The starting design is a helical minibinder of 66 residues, set against the adenylate kinase/UMP-CMP kinase of Giardia intestinalis.

Target sequence: MKVIVFLLGGPGAGKSTQADLLAKHPKVACVGAGDCLRAEMNRAGSEHAAYIKECIANGVIVDGMITAALLHDFCVTSNKEVIIIDGFPRSVNNYNCFLKIFGETPHIMLTLSCSEETLRNRIRQRILSKSTRIDDNEETLMKRIAIYNSETQEIYRELDRKGMRINVEATNNIEETHQRILNKLALYFE

Starting binder sequence: MEIYNREFYQVALVILEIYVENGEYLTPEEFREVIEAIRELFGFDDFDEEMFEKLRDEYEEMVKQR

The two are predicted to dock like this:
Amino acid sequence: MKVIVFLLGGPGAGKSTQADLLAKHPKVACVGAGDCLRAEMNRAGSEHAAYIKECIANGVIVDGMITAALLHDFCVTSNKEVIIIDGFPRSVNNYNCFLKIFGETPHIMLTLSCSEETLRNRIRQRILSKSTRIDDNEETLMKRIAIYNSETQEIYRELDRKGMRINVEATNNIEETHQRILNKLALYFE
Amino acid sequence: MEIYNREFYQVALVILEIYVENGEYLTPEEFREVIEAIRELFGFDDFDEEMFEKLRDEYEEMVKQR
């Protein structure tokens, strides 16, 4: 049976970098929920393409049953033993759709975090680098990010109660962070 | 109906508004760089060109209102 791993991370945690590194492992395939939706939107013969395109254009979330079905199709057709699902679930509803379609829980939920200081530094350097009034702008943005994070915290708490969550704190040392992740997943690479 | 991943869009609007309020207008290249940096920071993998163009339209409207 395939090993299913959710890969999640808050802002600034370097999730994309770590997903790319994990995808290099010969037993691993990574799949993003957004990539699945874009591929289906452009697939000839898709019964969902027009619906998905309209949802994206209007900022409306695609039915989570469709997203979970696409992820399931990826997992079933992949020849890899470990499937990293990147950026899903992002809500309790997404997770419930996953359970309905897959009929099983993930084997692990890997969450990447970074310190608030690291996040502030990355915002200053990468997002607000052109701004001359960083202090006021930064606090406004941090409050907005906190609102963004509240929904994902409910998912993290739910999966923590079931004992499926493992957290890794990301640092500026990409390779060290990668090795910590591999150590947490070691049982599934044998 | 749950709005999936709309928060990227809302965070992006806040950042663009900050630049406009400060009189620090972004060139087209800078605009794309800022949007991409936000996407990368949040790990937002369902971003597409339609969302990018919608953000650009909103930004251009903000600039016109100044």

The binder's first helix lies along the target's Leu141, Arg144 and Tyr148, and its far end reaches the loop from Leu128 to Arg133. The second helix rests against the target's Pro11, Gly12 and Ile127, and the following loop approaches Lys15, Arg38 and Arg90. All structures here are generated by a model, and all effects on binding are predicted from them rather than measured. Each design adds binder mutations to the parent, meaning the best design so far.

Does E7F weaken the binder's hold on the target? No, the predicted hold becomes firmer, and this design becomes the parent. Glu7, in the first helix, lies against only the target's Tyr148. Phe7 keeps that contact and adds Pro11 and Ile145, so a ring probably suits this largely nonpolar patch better than a carboxylate, which is costly to bury. The pose also shifts, bringing the binder's Val14 onto the target's Leu141.

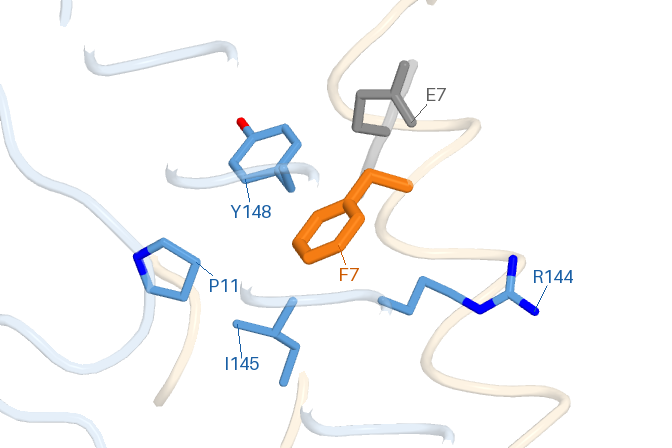
E7F beside the target's Pro11, Arg144, Ile145 and Tyr148, with the old side chain gray, the new one orange and target residues blue. Each close-up shows one of several predicted models, with close polar atoms joined by dashes; the text follows the consensus of the predictions, so the two can differ.

Set E2H/L41Y against the parent: which binds more strongly? The parent is predicted to. Glu2, near the binder's N-terminus, only grazes the target's Ile61, whereas Leu41, in the second helix, nestles among Gly12, Arg122, Ile123 and Ile127. Tyrosine may be too bulky there, but the mutant cannot be placed reliably, so the cause is uncertain.

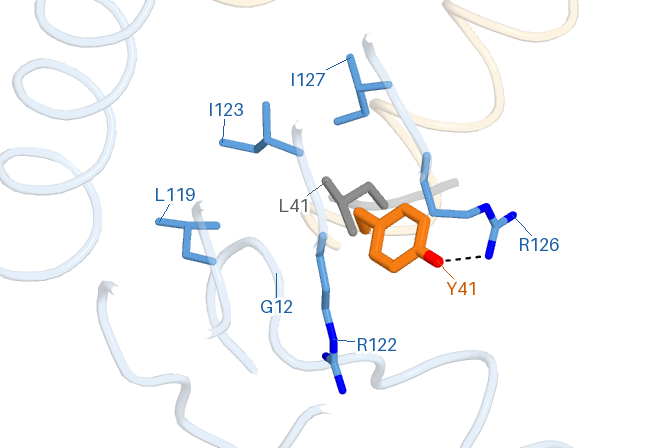
L41Y among the target's Gly12, Leu119, Arg122, Ile123, Arg126 and Ile127.

If E33M/V34F went into the second helix, would the complex be more or less stable? Less stable, the model predicts. Glu33 forms a salt bridge with the target's Lys130, which methionine cannot do, and Val34 just brushes Ile127, where a ring might not fit. Both explanations are tentative, since no trustworthy binding position emerges for this design.

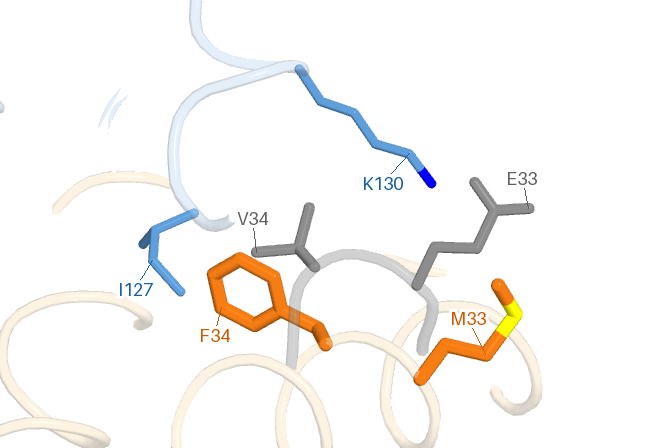
E33M and V34F near the target's Ile127 and Lys130.

What is the verdict on V14I/E40D: tighter, looser or the same? Predicted tighter, and both mutations pass into the new parent. Ile14, in the first helix, meets the target's Leu141 as valine does, with an extra carbon that may fill the space better. Glu40, in the second helix, hardly reaches Arg126, and the shorter Asp40 has no lasting partner. Meanwhile the binder's Phe7 and Gln10 both engage the target's Arg144. The credit cannot be divided between the mutations.

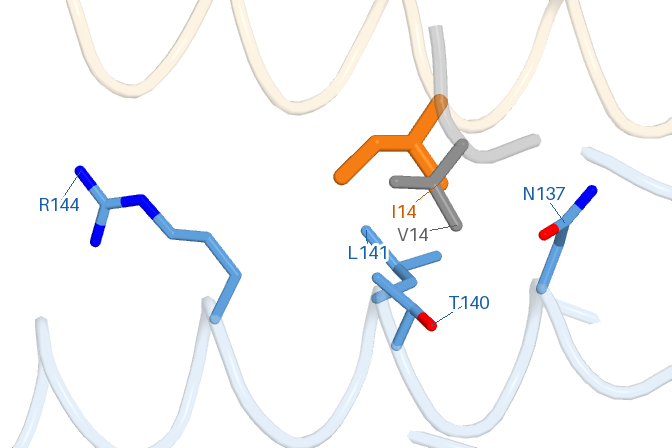
V14I beside the target's Asn137, Thr140, Leu141 and Arg144.

Is Q10D something you would regret ordering? Not really: predicted binding is about unchanged, and the parent stays. Gln10, in the first helix, hydrogen-bonds to the target's Arg144, and Asp10 forms a salt bridge with it instead. A charge pair must pay for the water it displaces, which may be why it does no better.

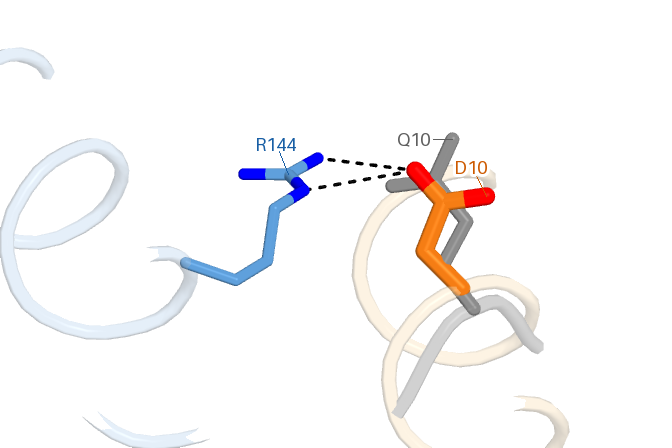
Q10D beside the target's Arg144.

Would E2S/G43D reduce how well the binder holds on? No, the computed hold is far firmer, making this the new parent. Ser2 keeps Glu2's contact with the target's Ile61 and adds a backbone-to-backbone hydrogen bond with Gly59. In the loop after the second helix, Gly43 scarcely meets the target's Lys15 and Ser16, but Asp43 lies against the lysine and hydrogen-bonds to the serine. Such glycine-rich kinase loops normally cradle phosphate, so an acid plausibly suits the site. The binder's Tyr4 also gains contacts with Ile61 and the Arg90 backbone. Either mutation, or both, could be responsible.

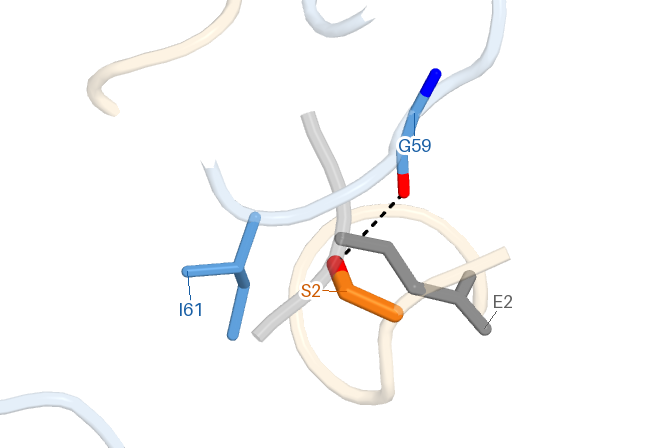
E2S near the target's Gly59 and Ile61, with the old binder laid onto the new pose.

Which ranks higher for binding, F47G/M51V or the parent? The parent, by a wide predicted margin. Neither Phe47, in the loop, nor Met51, in the third helix, touches the target consistently. Afterward Gly47 only skims the target's Ile56, and Val51 still has no partner, so direct contacts explain little. The larger side chains may support the binder's own fold, which would fit Tyr4 losing the target's Ile61 and Asp45 losing its bond to Gly34.

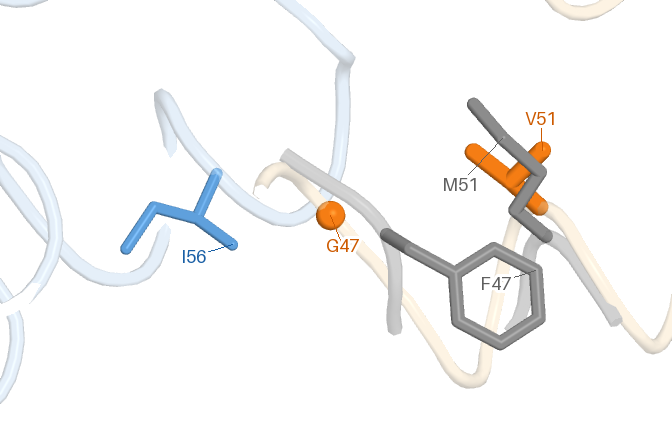
F47G and M51V, with the target's Ile56.

With Y4E/F42L in place, is the complex more or less stable? The prediction is less stable. Tyr4, early in the first helix, touches the target's Ile61, Arg90 and Tyr148 and hydrogen-bonds to the Arg90 backbone, while Glu4 offers only a salt bridge to Arg90. Phe42, ending the second helix, covers the target's Pro11 and Ile145, while Leu42 reaches only Pro11. Both mutations give up aromatic surface, and either could account for the loss.

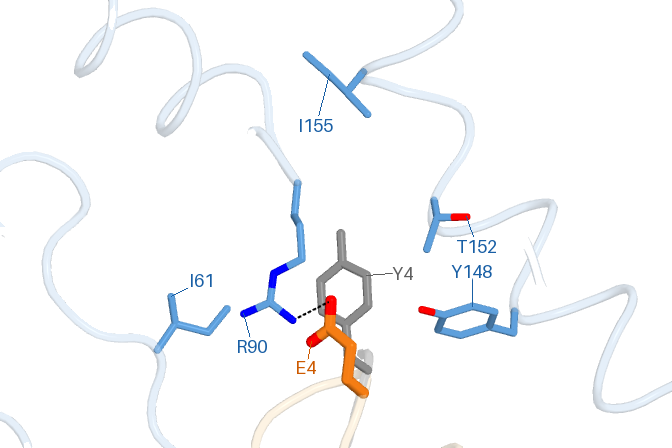
Y4E near the target's Ile61, Arg90, Tyr148, Thr152 and Ile155.

Tighter, looser or the same with I15V/E21K? Looser, as modelled. Ile15, in the first helix, spans the target's Ile127 and Leu141, but the shorter valine reaches only Ile127. Further along, Glu21 sits at the fringe of Asp135 and Asn137, and Lys21 at the fringe of Arg133 and Asn137. Lost packing is a plausible cause, though a positive charge near the target's Arg133 could contribute.

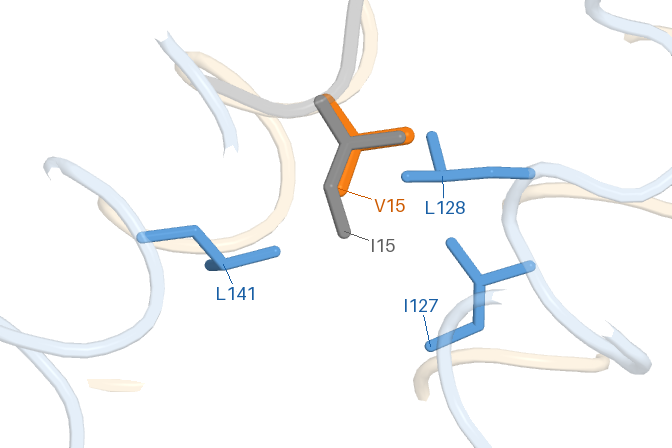
I15V beside the target's Ile127, Leu128 and Leu141.

Would you regret ordering L41F/F42L? Probably, as predicted binding gets much worse. Phe41 keeps leucine's backbone hydrogen bond with the target's Gly12 and trades Arg126 for Leu119, while Leu42 again misses Ile145. The binder's distant Tyr4 also loses Ile61 and its bond to Arg90. Swapping these neighbors preserves the composition but seems to change how the whole binder seats.

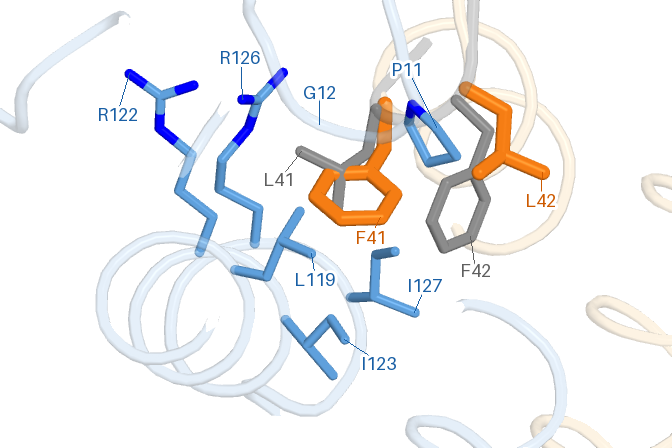
L41F and F42L among the target's Pro11, Gly12, Leu119, Arg122, Ile123, Arg126 and Ile127.

Does Y19L/D45G loosen the binder's grip? Yes, the predicted grip is much weaker. Tyr19, late in the first helix, hydrogen-bonds to the backbone of the target's Ile127 and rests on Leu128, Lys130 and Ser131. Leu19 retains only Leu128. In the binder's loop, Asp45 bonds to the Gly34 backbone and holds Arg38 by a hydrogen bond and a salt bridge, whereas Gly45 is left just grazing Arg38. Two separate polar anchors go at once, so their shares of the loss are unknown.

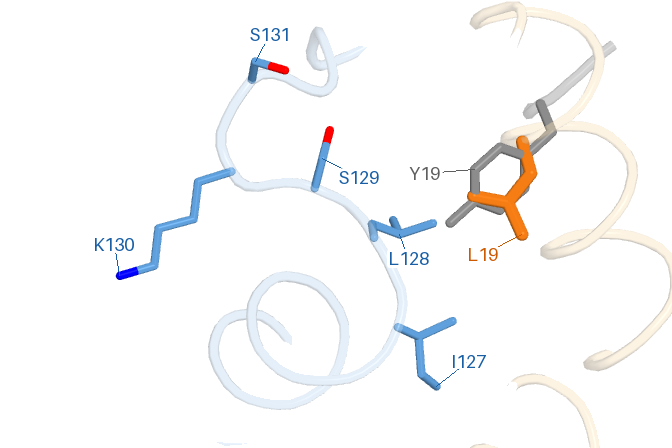
Y19L beside the target's Ile127, Leu128, Ser129, Lys130 and Ser131.

Rank Y4M/Y19F against the parent: which is the stronger binder? The parent is computed to be far stronger. Met4 keeps only the target's Tyr148, giving up tyrosine's Ile61 and Arg90, and the binder's nearby Ser2 lets go of Gly59. Phe19, like leucine, keeps only Leu128 and loses the bond to Ile127. That suggests Tyr19's hydroxyl helps hold its ring against the target's loop, although position 19 is never changed alone.

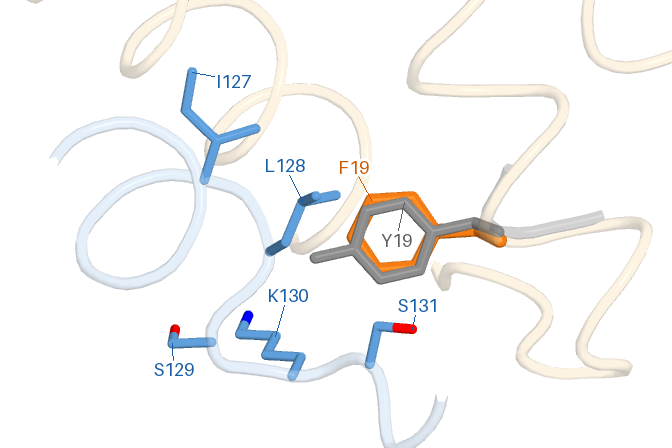
Y19F beside the target's loop region from Ile127 to Ser131.

If Y4E went in by itself, would the complex gain or lose stability? It is expected to lose stability. Glu4 touches the target's Arg90 and forms a salt bridge with it, but Tyr4's contacts with Ile61 and Tyr148 and its backbone hydrogen bond disappear. The binder's Asp45 also loses its salt bridge with Arg38. This mutation is thus unfavorable without F42L, apparently because one charge pair cannot replace a broad ring with a hydroxyl.

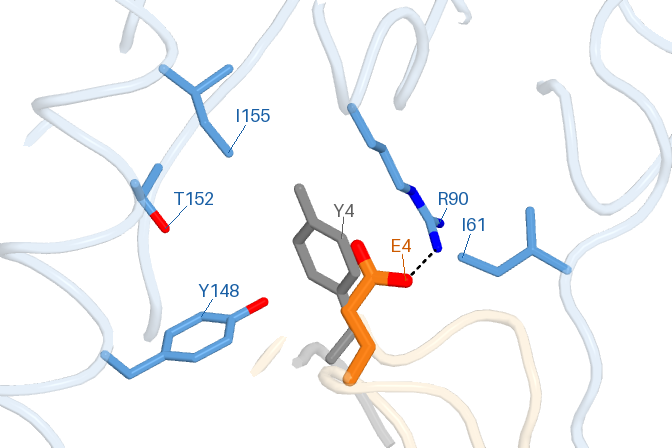
Y4E on its own, near the target's Ile61, Arg90, Tyr148, Thr152 and Ile155.

And the verdict on L41I: tighter, looser or the same? Much looser, by prediction. Ile41 keeps the backbone hydrogen bond with the target's Gly12 but no longer nestles against Gly12 or Ile123, and the binder's Ser2 and Tyr4 both leave Ile61. Isoleucine matches leucine in size but branches nearer the backbone. Together with the tyrosine and phenylalanine designs, this suggests a pocket that selects for leucine's shape.

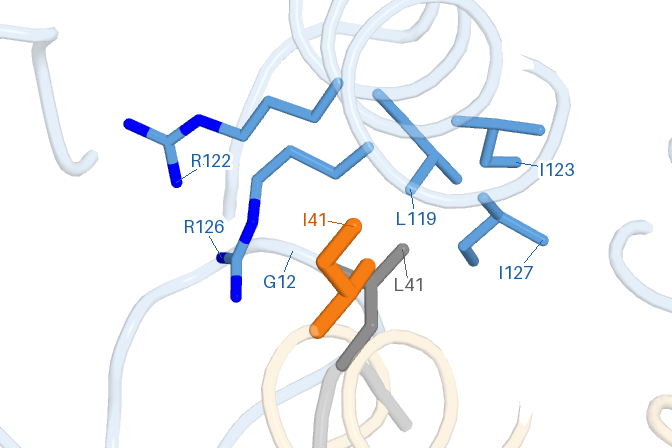
L41I among the target's Gly12, Leu119, Arg122, Ile123, Arg126 and Ile127.

Is F42W an order you would regret? Probably: modelled binding is far worse. Trp42 touches the target's Pro11 and Ile145 just as phenylalanine does, so its own contacts do not explain the drop. However, the binder's Phe7 loses Pro11 and Tyr4 loses Ile61. The larger ring may crowd the patch it shares with Phe7.

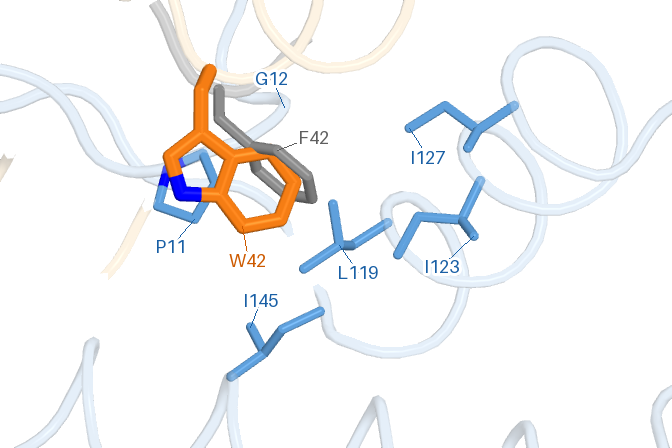
F42W among the target's Pro11, Gly12, Leu119, Ile123, Ile127 and Ile145.

Does F7M/D46E reduce the hold on the target? Yes, the predicted hold falls sharply. Met7 keeps the target's Tyr148 and finds Ile147, but abandons Phe7's contacts with Pro11, Arg144 and Ile145. In the binder's loop, Asp46 forms a salt bridge with the target's Arg90, while the longer Glu46 has no steady partner. Each mutation preserves general chemical character while changing geometry, and either may cause the loss.

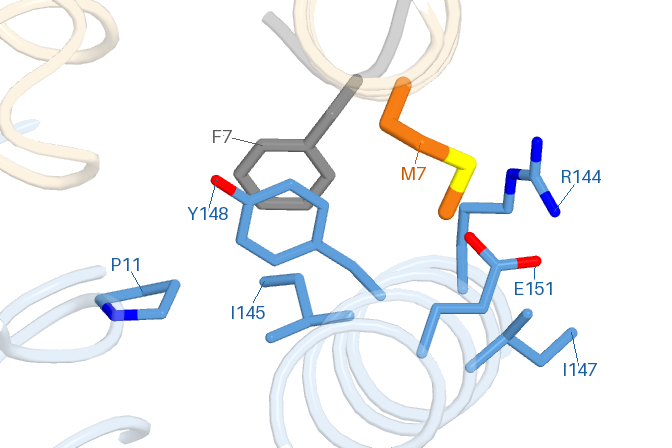
F7M beside the target's Pro11, Arg144, Ile145, Ile147, Tyr148 and Glu151.

The best design overall carries E2S/E7F/V14I/E40D/G43D. It is predicted to bind far better than the starting design, and its interface is modelled with confidence.

Final binder sequence: MSIYNRFFYQVALIILEIYVENGEYLTPEEFREVIEAIRDLFDFDDFDEEMFEKLRDEYEEMVKQR

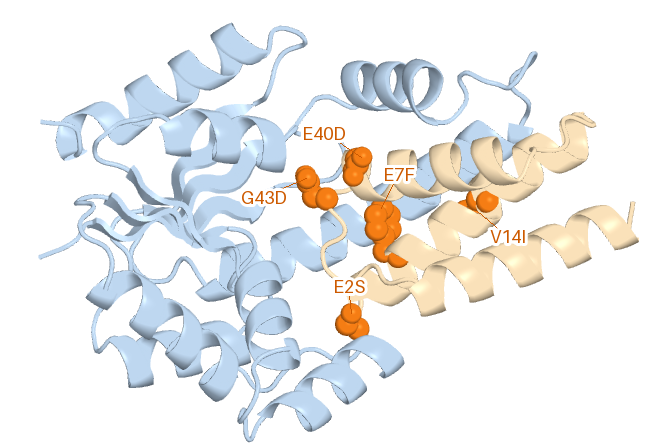
The whole final complex, with the target pale blue, the binder pale orange and the side chains that differ from the start as orange spheres.

For this target, the predictions favor a closely fitted nonpolar core. The binder's Phe7 and Phe42 share the target's Pro11 and Ile145, Leu41 fits between Gly12, Ile123 and Ile127, and Ile14 and Ile15 cover Leu141. Tyrosines at binder positions 4 and 19 flank that core, each combining packing with a hydrogen bond to the target's backbone.

Around the core, the predictions favor aspartates at binder positions 43, 45 and 46, facing the target's Lys15 and Ser16, Arg38, and Arg90 respectively. Serine fits at position 2, and either glutamine or aspartate at 10. Many of these preferences rest on paired mutations, and the evidence is clearest for Tyr4, Phe7, Leu41 and Phe42. The modelled results argue against trading ring contacts for a lone salt bridge, reshaping position 41 or enlarging 42, and they advise caution in trimming residues such as Phe47 and Met51 merely because they lack target contacts.